Researcher: What is the target, and where does the binder sit?

Modeller: The target is a glutathione transferase from Streptophyta, possibly a single domain of it. The binder is a nanobody, modelled against a site made of several helices and the neighbouring loops. All structures and outcomes here are computed, not measured.

Researcher: The target sequence is: MAIKIYGIPMSTCTGRVLYTLKEKSLDYELVPVNLATGEHKHPQFLAKQPFGQIPVLENEGLTLFESRAISRYICDLSPKGEPLYGKTPEDRALVEQWLEVESQNFNPPISTIVFQLVFSKFRGLTPDQEVVESNLKKLDSVLAIYESHLASQDYLAGSFFSLADLSHVPYLHYLINVAKKGDVVTSKKNVSAWWEKISSRPAWQEVVAAAAAAP

The starting nanobody is: QVQLVESGGGSVQAGGSLRLSCAASGTLSNVRFLGWFRQAPGKEREGVAALDVRYGATYYADSVKGRFTVSLDNAKNTVYLQMNSLKPEDTALYYCAAQLGGESEFLGPYDFDYWGQGTQVTVSA

Modelled complex:
């Protein structure tokens, strides 16, 4: 029985789940969802995800949504692959701490910038440059905290790569490579080094390559 | 459930102004976007403006930027669309819409969960 992921390759949230699957060396089937025709709002999809959102995981009778919850579940499915979720209660607590930082502090400004510069261009909406600049300042303040923290350790949760680092990658990819607003990262030595490490991993490069090859 | 009721539509000469209101009620704690869409006869529904109520960002279509302003009165749970320098091509049925939070990544009409019934705006030459 294969793990099924309902989503699209270009989605940041789908990408988070696919990256986790690749790091855990788990096979999966990506089932495309046609957002342009509203498939995610049809009764059949709403039965899987009552908010009508992607991604959704199906595995062994479990239906699960919220990419951050899905990624945690994937890490617990197998002891094989990259140990992303801490081996001790203490390491897991640190991973969880930085997952909350990602969700509550990092995601708000970066998602607003990416919505403005990348996602809002669809169907007649255009960027508000004051909103972009305001949120770049907010993101800069968050990353300044990361800069100090990463001065004494390689990754957010410790000396090991984890879900805490992984969860940042899809939005940073869009910010840097599509929106061309990477100065907030590259101006910070430790954050920049961290970004190079977490984005150059073969698993992420596979996700990016598959998204580029999608029709 | 979220309920949306538009008001403020009407007829106006080109160059005039109107302010649309959208009273929102029901379970609003998980609403992330409140937005305005419009549909002219024979055309697809298109986005006009949106407000990210969680993070404060605003979004505008190219055709209305500089002329329209979206705003929110949190105390009244009412979103406004101030429409200035109106043109005949702004004539349309205007809809208020709400998008729930979570992992919605797009602002197309199929990405909005709740809709009002619409209010007509007619701009004469």
């Amino acid at each position: 029985m294969a793990i099924k992921i309902y989503g699209i390759p270009m989605s940041t949230c789908t990408g988070r789940v696919l990256y986790t699957l690749k790091e855990k060396s788990l096979d999966y089937e990506l089932v495309p969802v046609n957002l342009a025709t509203g498939e995610h709002k049809h009764p059949q999809f709403l039965a899987k995800q009552p908010f009508g959102q992607i991604p959704v995981l199906e595995n062994e009778g479990l239906t699960l949504f919220e990419s951050r919850a899905i990624s945690r579940y994937i890490c617990d499915l197998s002891p094989k692959g990259e140990p992303l979720y801490g081996k001790t209660p203490e390491d897991r607590a640190l991973v969880e701490q930085w997952l909350e930082v990602e969700s509550q502090n990092f995601n708000p400004p970066i998602s607003t910038i990416v919505f403005q510069l990348v996602f809002s261009k669809f169907r007649g909406l255009t960027p508000d440059q004051e909103v972009v600049e305001s949120n770049l300042k907010k993101l800069d303040s968050v990353l300044a905290i990361y800069e100090s923290h990463l001065a004494s350790q390689d990754y957010l949760a410790g000396s090991f790569f984890s879900l805490a680092d992984l969860s940042h990658v899809p939005y940073l990819h869009y910010l840097i490579n599509v929106a061309k607003k990477g100065d907030v990262v590259t101006s910070k030595k430790n954050v920049s080094a961290w970004w190079e490490k977490i984005s150059s991993r073969p698993a992420w490069q596979e996700v990016v390559a598959a998204a580029a090859a999608a029709p | 459930q979220v309920q949306l009721v538009e008001s403020g539509g009407g007829s106006v000469q080109a160059g005039g102004s109107l302010r649309l209101s959208c009273a929102a009620s029901g379970t609003l704690s998980n609403v992330r976007f409140l937005g305005w869409f419009r549909q002219a006869p024979g055309k697809e529904r298109e986005g006009v403006a949106a407000l990210d109520v969680r993070y404060g960002a605003t979004y505008y279509a190219d055709s209305v930027k500089g002329r329209f302003t979206v705003s929110l009165d949190n105390a009244k749970n009412t979103v406004y669309l101030q429409m200035n320098s109106l043109k005949p091509e702004d004539t349309a049925l205007y809809y208020c819409a709400a998008q729930l939070g979570g992992e919605s990544e797009f602002l197309g009409p199929y990405d909005f969960d709740y809709w009002g019934q619409g209010t007509q705006v007619t701009v004469s030459a």

Numbering runs sequentially along each chain, not by an antibody scheme. How do the two meet?

Modeller: Largely through CDR3. Its E103 hydrogen-bonds to target S67, its E105 to target S11 and T12, and its D113 forms a salt bridge with target K41. From the other loops, binder F33 and Y59 rest against target F115.

Researcher: The first trial makes the binder mutations R32Q, F33A and Y55I. What happens?

Modeller: It scores far below the start, which remains the working design. In CDR1, F33 lay against target F115 while R32 only grazed the surface, and Y55 in CDR2 covered target P108. The variant cannot be placed reliably. Losing the aromatic rings is a plausible cause, but no mutation is tested alone.

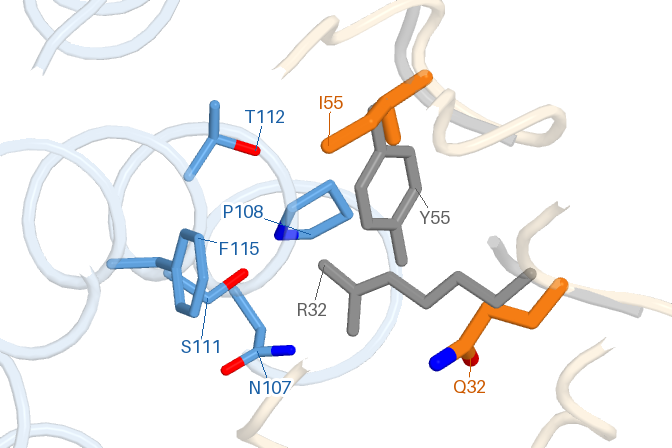
Binder mutations Y55I and R32Q, with old side chains gray and new ones orange, near target P108, S111 and F115 in blue. Only one of the repeated predictions is pictured each time, with dashes for its possible hydrogen bonds; some don't hold up in repeat predictions, and the text doesn't count them.

Researcher: What about R54K with L100F?

Modeller: The pair is predicted to bind better and becomes the working design. Position 54 in CDR2 makes no lasting contact as arginine or lysine. In CDR3, F100 leans on target F51, as the leucine did. Ring-against-ring packing may suit that spot, although the gain belongs to both mutations together.

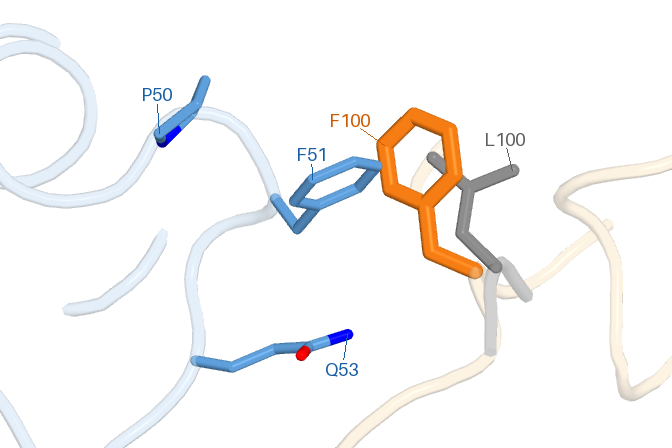
Binder L100F beside target P50, F51 and Q53.

Researcher: And D52N?

Modeller: It is predicted to be very damaging. D52 in CDR2 only brushes target T112, yet replacing its carboxylate with a neutral amide leaves no dependable binding pose. The contacts do not explain this.

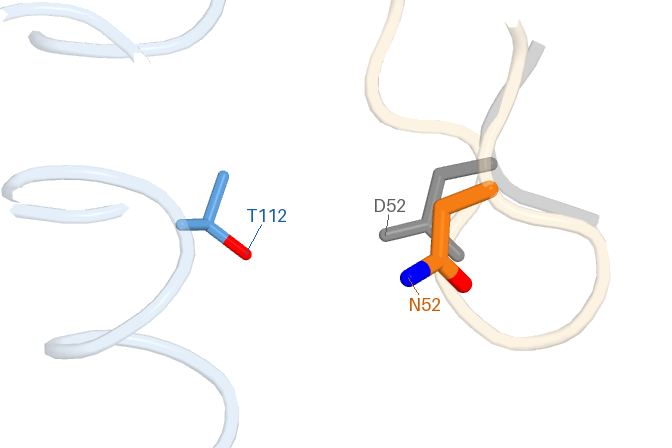
Binder D52N beside target T112.

Researcher: How do F33Y, S104T and F106Y fare?

Modeller: They score far below the working design. Binder F33 lay on target F115, S104 hydrogen-bonded to target Q53, and F106 nestled among target I8, L35 and F119. The variant has no trustworthy placement. New hydroxyls may be costly to bury against those nonpolar residues, or threonine's branch may crowd the loop.

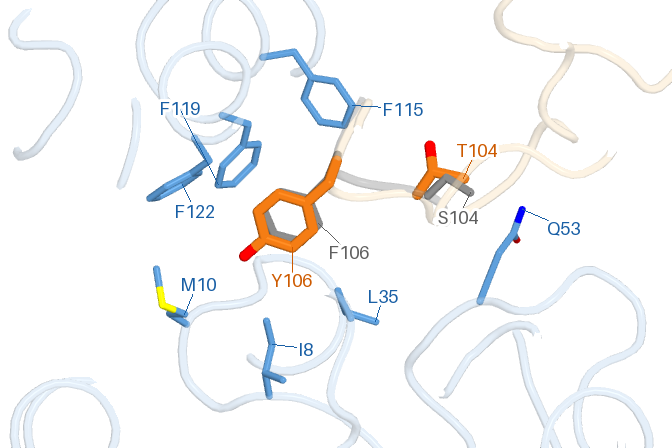
Binder F106Y and S104T with target I8, L35, Q53 and F119.

Researcher: What does G102D do?

Modeller: By the model, it makes binding much less likely. G102 in CDR3 sits lightly against target Q53 and E66, and with aspartate no clear pose emerges. The acid could repel E66, or the loop may need glycine's small size and backbone freedom.

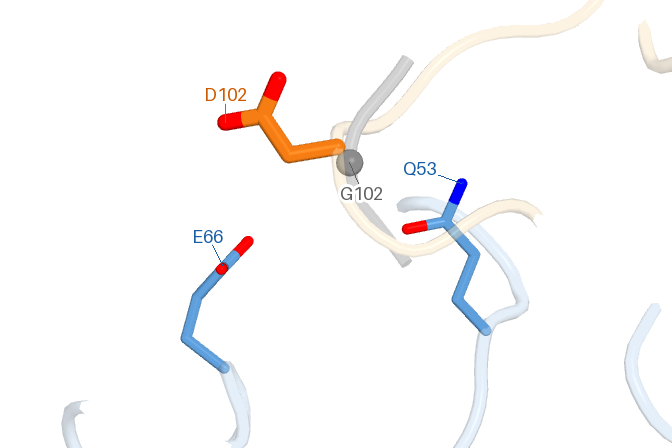
Binder G102D near target Q53 and E66.

Researcher: Next come A57N, G101M and D113A.

Modeller: That set is predicted to bind far worse. Binder A57 skimmed target T112, Q116 and V131, the G101 backbone hydrogen-bonded to target Q53, and D113 paired with target K41. Alanine cannot keep that salt bridge, and the other mutations add bulk near the target. The variant's placement is uncertain, and these effects cannot be separated.

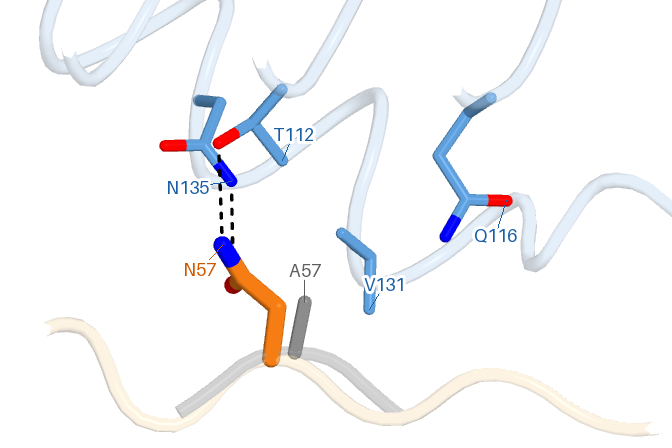
Binder A57N near target T112, Q116 and V131.

Researcher: What of F33N, D52F and L107K?

Modeller: Together they are predicted to be severely damaging. Binder F33 and L107 both touched target F115, with L107 also reaching L125. The trial makes those nonpolar side chains polar or charged, and replaces D52, which has already proved sensitive. Any of these could account for the lack of a credible pose.

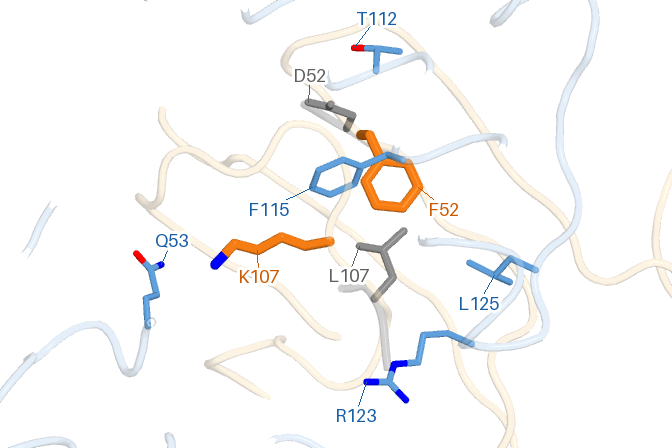
Binder L107K and D52F, laid onto the earlier design's pose, with target T112, F115, R123 and L125.

Researcher: And Y55F, F100R and E103D?

Modeller: This variant scores far below the working design. Binder Y55 rested on target P108, and F100 on target F51. Binder E103 lay against target C13, E66 and S67, hydrogen-bonding to S67 and forming a salt bridge with R16. Aspartate keeps the charge but is a carbon shorter, so it may not reach those partners. With no reliable pose and three mutations at once, that remains a guess.

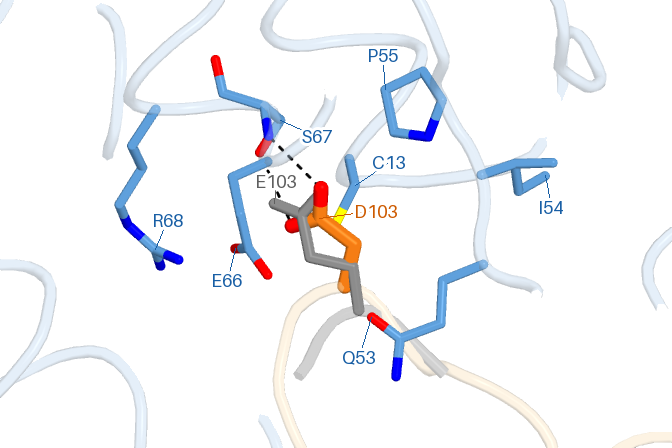
Binder E103D among target C13, Q53, E66 and S67.

Researcher: What about S104G alone?

Modeller: It is predicted to be advantageous and is carried forward. The serine's hydrogen bond to target Q53 disappears, and glycine only grazes Q53 and F115. That bond therefore seems dispensable. The contacts show no reason for a gain, though glycine might let CDR3 settle with less strain.

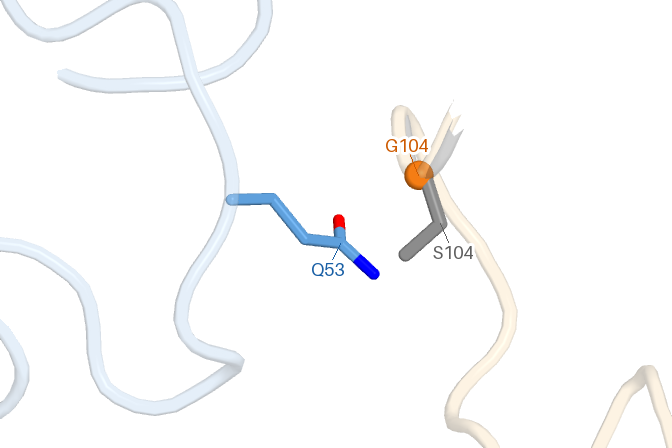
Binder S104G beside target Q53.

Researcher: How do G101D, G102S and G104E compare with that?

Modeller: They are predicted to bind much worse. Binder D101 keeps the backbone bond to target Q53, and S102 presses against the same residue. E104 hydrogen-bonds around target S11, T12 and C13, where binder E105 sat at the start, while E105 now meets target F115. Meanwhile binder F33 loses F115, and E103 loses its backbone bond to Q53. The new contacts appear to come at the cost of the loop's earlier arrangement.

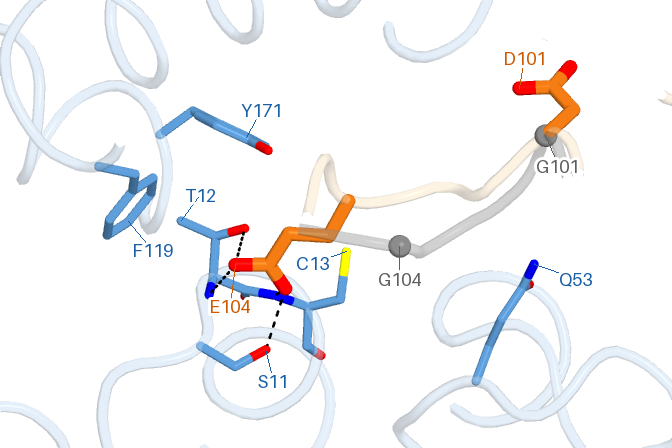
Binder G104E and G101D with target S11, T12, C13 and Q53.

Researcher: Next come Q99E, F100R and G104L.

Modeller: This combination scores above the working design and replaces it. Binder Q99 had no consistent partner, whereas E99 forms a salt bridge with target R123. R100 still lies on target F51 and adds hydrogen bonds to the backbone of P50 and F51, despite the positive K41 nearby. Arginine suits such a spot because its long stem can pack while its tip donates to carbonyls. L104 settles against target Q53.

Other contacts shift: binder L107 trades target L125 for F119, and binder E105 gains target I54 but loses a hydrogen bond to T12. This trial alone cannot divide the credit.

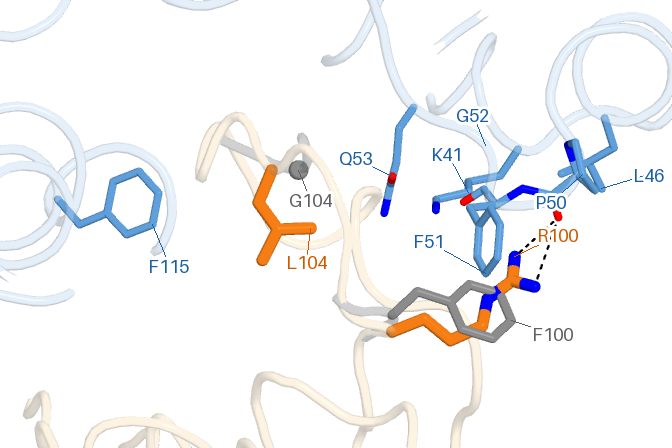
Binder F100R and G104L with target K41, P50, F51 and Q53.

Researcher: What do Y59F and G108A do?

Modeller: They make the nanobody far less likely to bind, by the model. Y59 in CDR2 lay across target F115, Q116, S120 and L125, and the backbone of G108 in CDR3 hydrogen-bonded to target R123. No convincing pose remains. Either the lost hydroxyl or a methyl group hindering the loop's turn could be responsible.

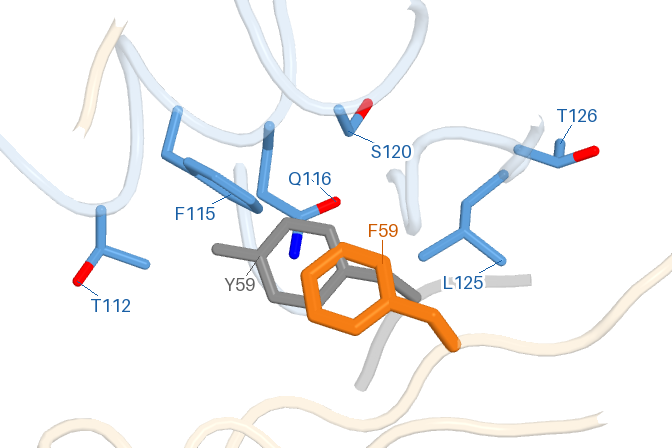
Binder Y59F with target F115, Q116, S120 and L125.

Researcher: And L107A?

Modeller: It is predicted to bind better, so it joins the working design. The leucine touched target F119, while the alanine sits against target L35. The change of partner suggests that a small side chain lets this stretch of CDR3 seat differently.

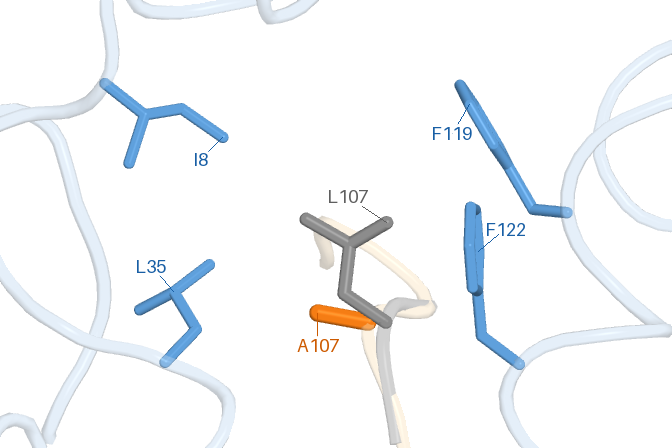
Binder L107A near target I8, L35, F119 and F122.

Researcher: What about its neighbour, with F106S?

Modeller: That scores below the working design and is dropped. By this stage binder F106 lies against target F115, F119, S120 and R123. Serine keeps contact with F119 and hydrogen-bonds to its backbone and to R123, but these bonds apparently do not repay the loss of the ring's broad packing.

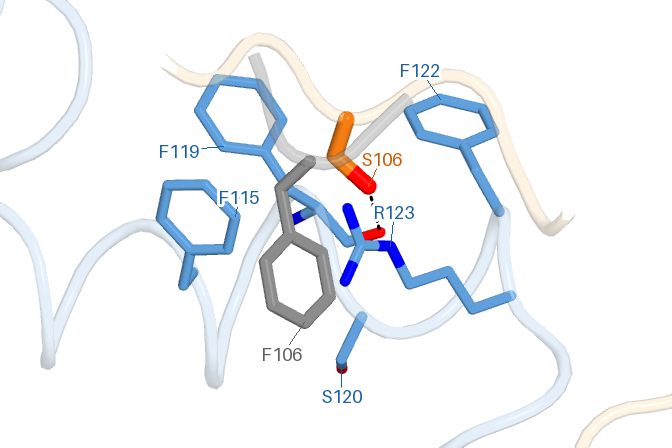
Binder F106S with target F115, F119, S120 and R123.

Researcher: How do R100L and A107L fare?

Modeller: Restoring both starting leucines is predicted to be damaging. L100 gives up the hydrogen bonds to the target backbone and only skims F51 and Q53. L107 meets target F115, F119 and R123, a surface binder F106 also uses, so the two may compete. Either mutation could contribute.

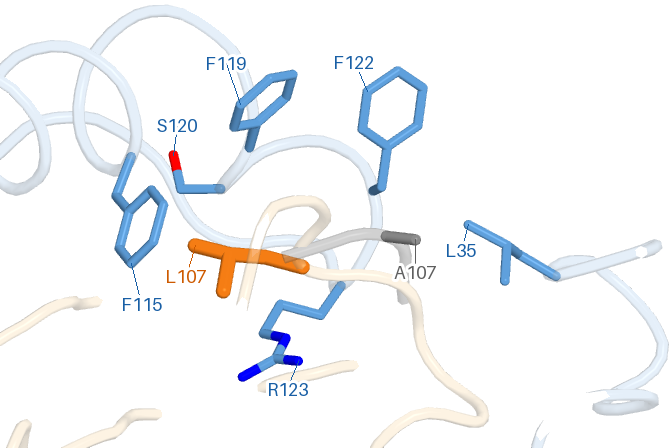
Binder A107L with target L35, F115, F119 and R123.

Researcher: And G101Y with L104Q?

Modeller: The pair scores far below the working design. Y101 retains the backbone bond to target Q53 but finds no partner for its ring, and position 104 makes only glancing contact before and after. Binder F106 loses target S120 and R123, which hints that the mutations displace the loop.

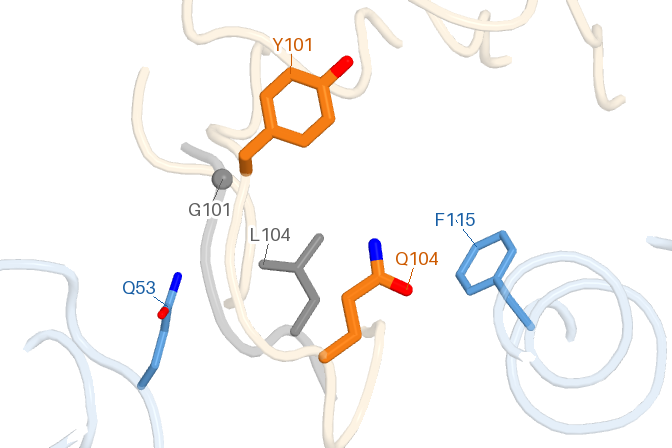
Binder L104Q and G101Y near target Q53 and F115.

Researcher: What does R100L do by itself?

Modeller: It is predicted to bind far worse. Leucine still rests on target F51, and its backbone bonds to target Q53, but its side chain cannot donate hydrogen bonds to P50 and F51. Binder T58 also loses its bond to target D128, and F106 its contact with target S120. This isolates the arginine's value and suggests that packing alone does not replace it.

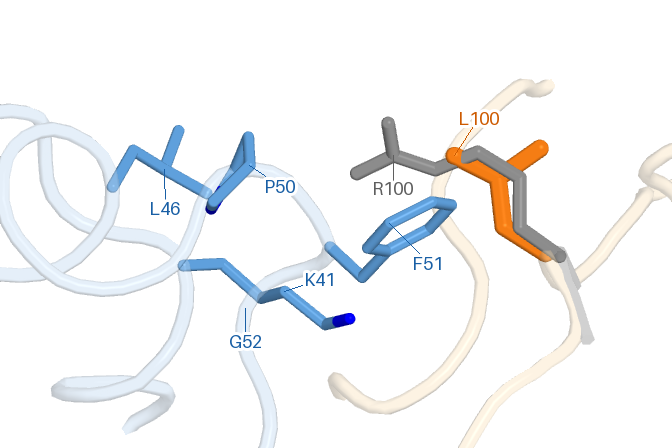
Binder R100L with target K41, P50 and F51.

Researcher: And R100E?

Modeller: Binding becomes much less likely, by the model, so arginine stays. An acid might seem a natural partner for target K41, yet the variant has no settled pose. Glutamate cannot donate to the carbonyls of target P50 and F51, which probably matters more than matching the nearby charge.

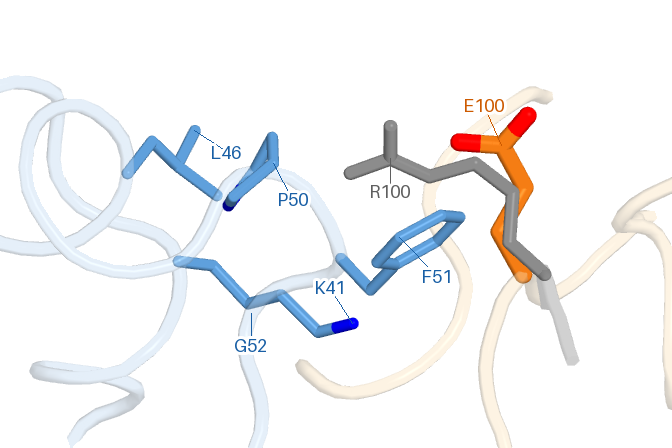
Binder R100E with target K41, P50 and F51.

Researcher: Which design comes out best overall?

Modeller: The one carrying R54K, Q99E, L100R, S104L and L107A relative to the start. It scores far above the starting nanobody, and its interface is predicted with confidence.

Its sequence is: QVQLVESGGGSVQAGGSLRLSCAASGTLSNVRFLGWFRQAPGKEREGVAALDVKYGATYYADSVKGRFTVSLDNAKNTVYLQMNSLKPEDTALYYCAAERGGELEFAGPYDFDYWGQGTQVTVSA

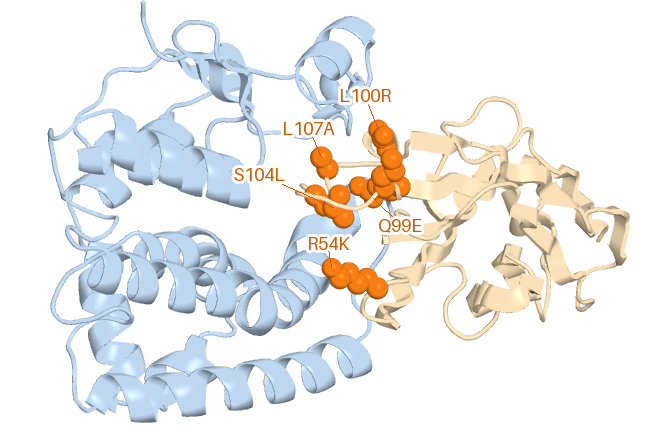
The whole final complex, with the target pale blue, the binder pale orange and the side chains that differ from the start as orange spheres.

Researcher: So what does this target want from a binder?

Modeller: The predictions favor a CDR3 with arginine at 100 to bond with the backbone of target P50 and F51, phenylalanine at 106 to cover the patch around target F115 and F119, and a small alanine at 107 beside target L35. Position 104 does not appear to need a hydrogen-bonding side chain.

The favored design also pairs binder E99, E103 and D113 with target R123, R16 and K41, respectively, and lays the aromatic F33, Y55 and Y59 along the target surface bearing P108 and F115. Evidence for these positions is less direct, since they change only in combinations.

The predictions argue against replacing binder D52 even with asparagine, putting leucine or glutamate at 100, or exchanging the ring at 106 for a small polar group. They also favor keeping the binder glycines at 101, 102 and 108, though only G102 is tested alone.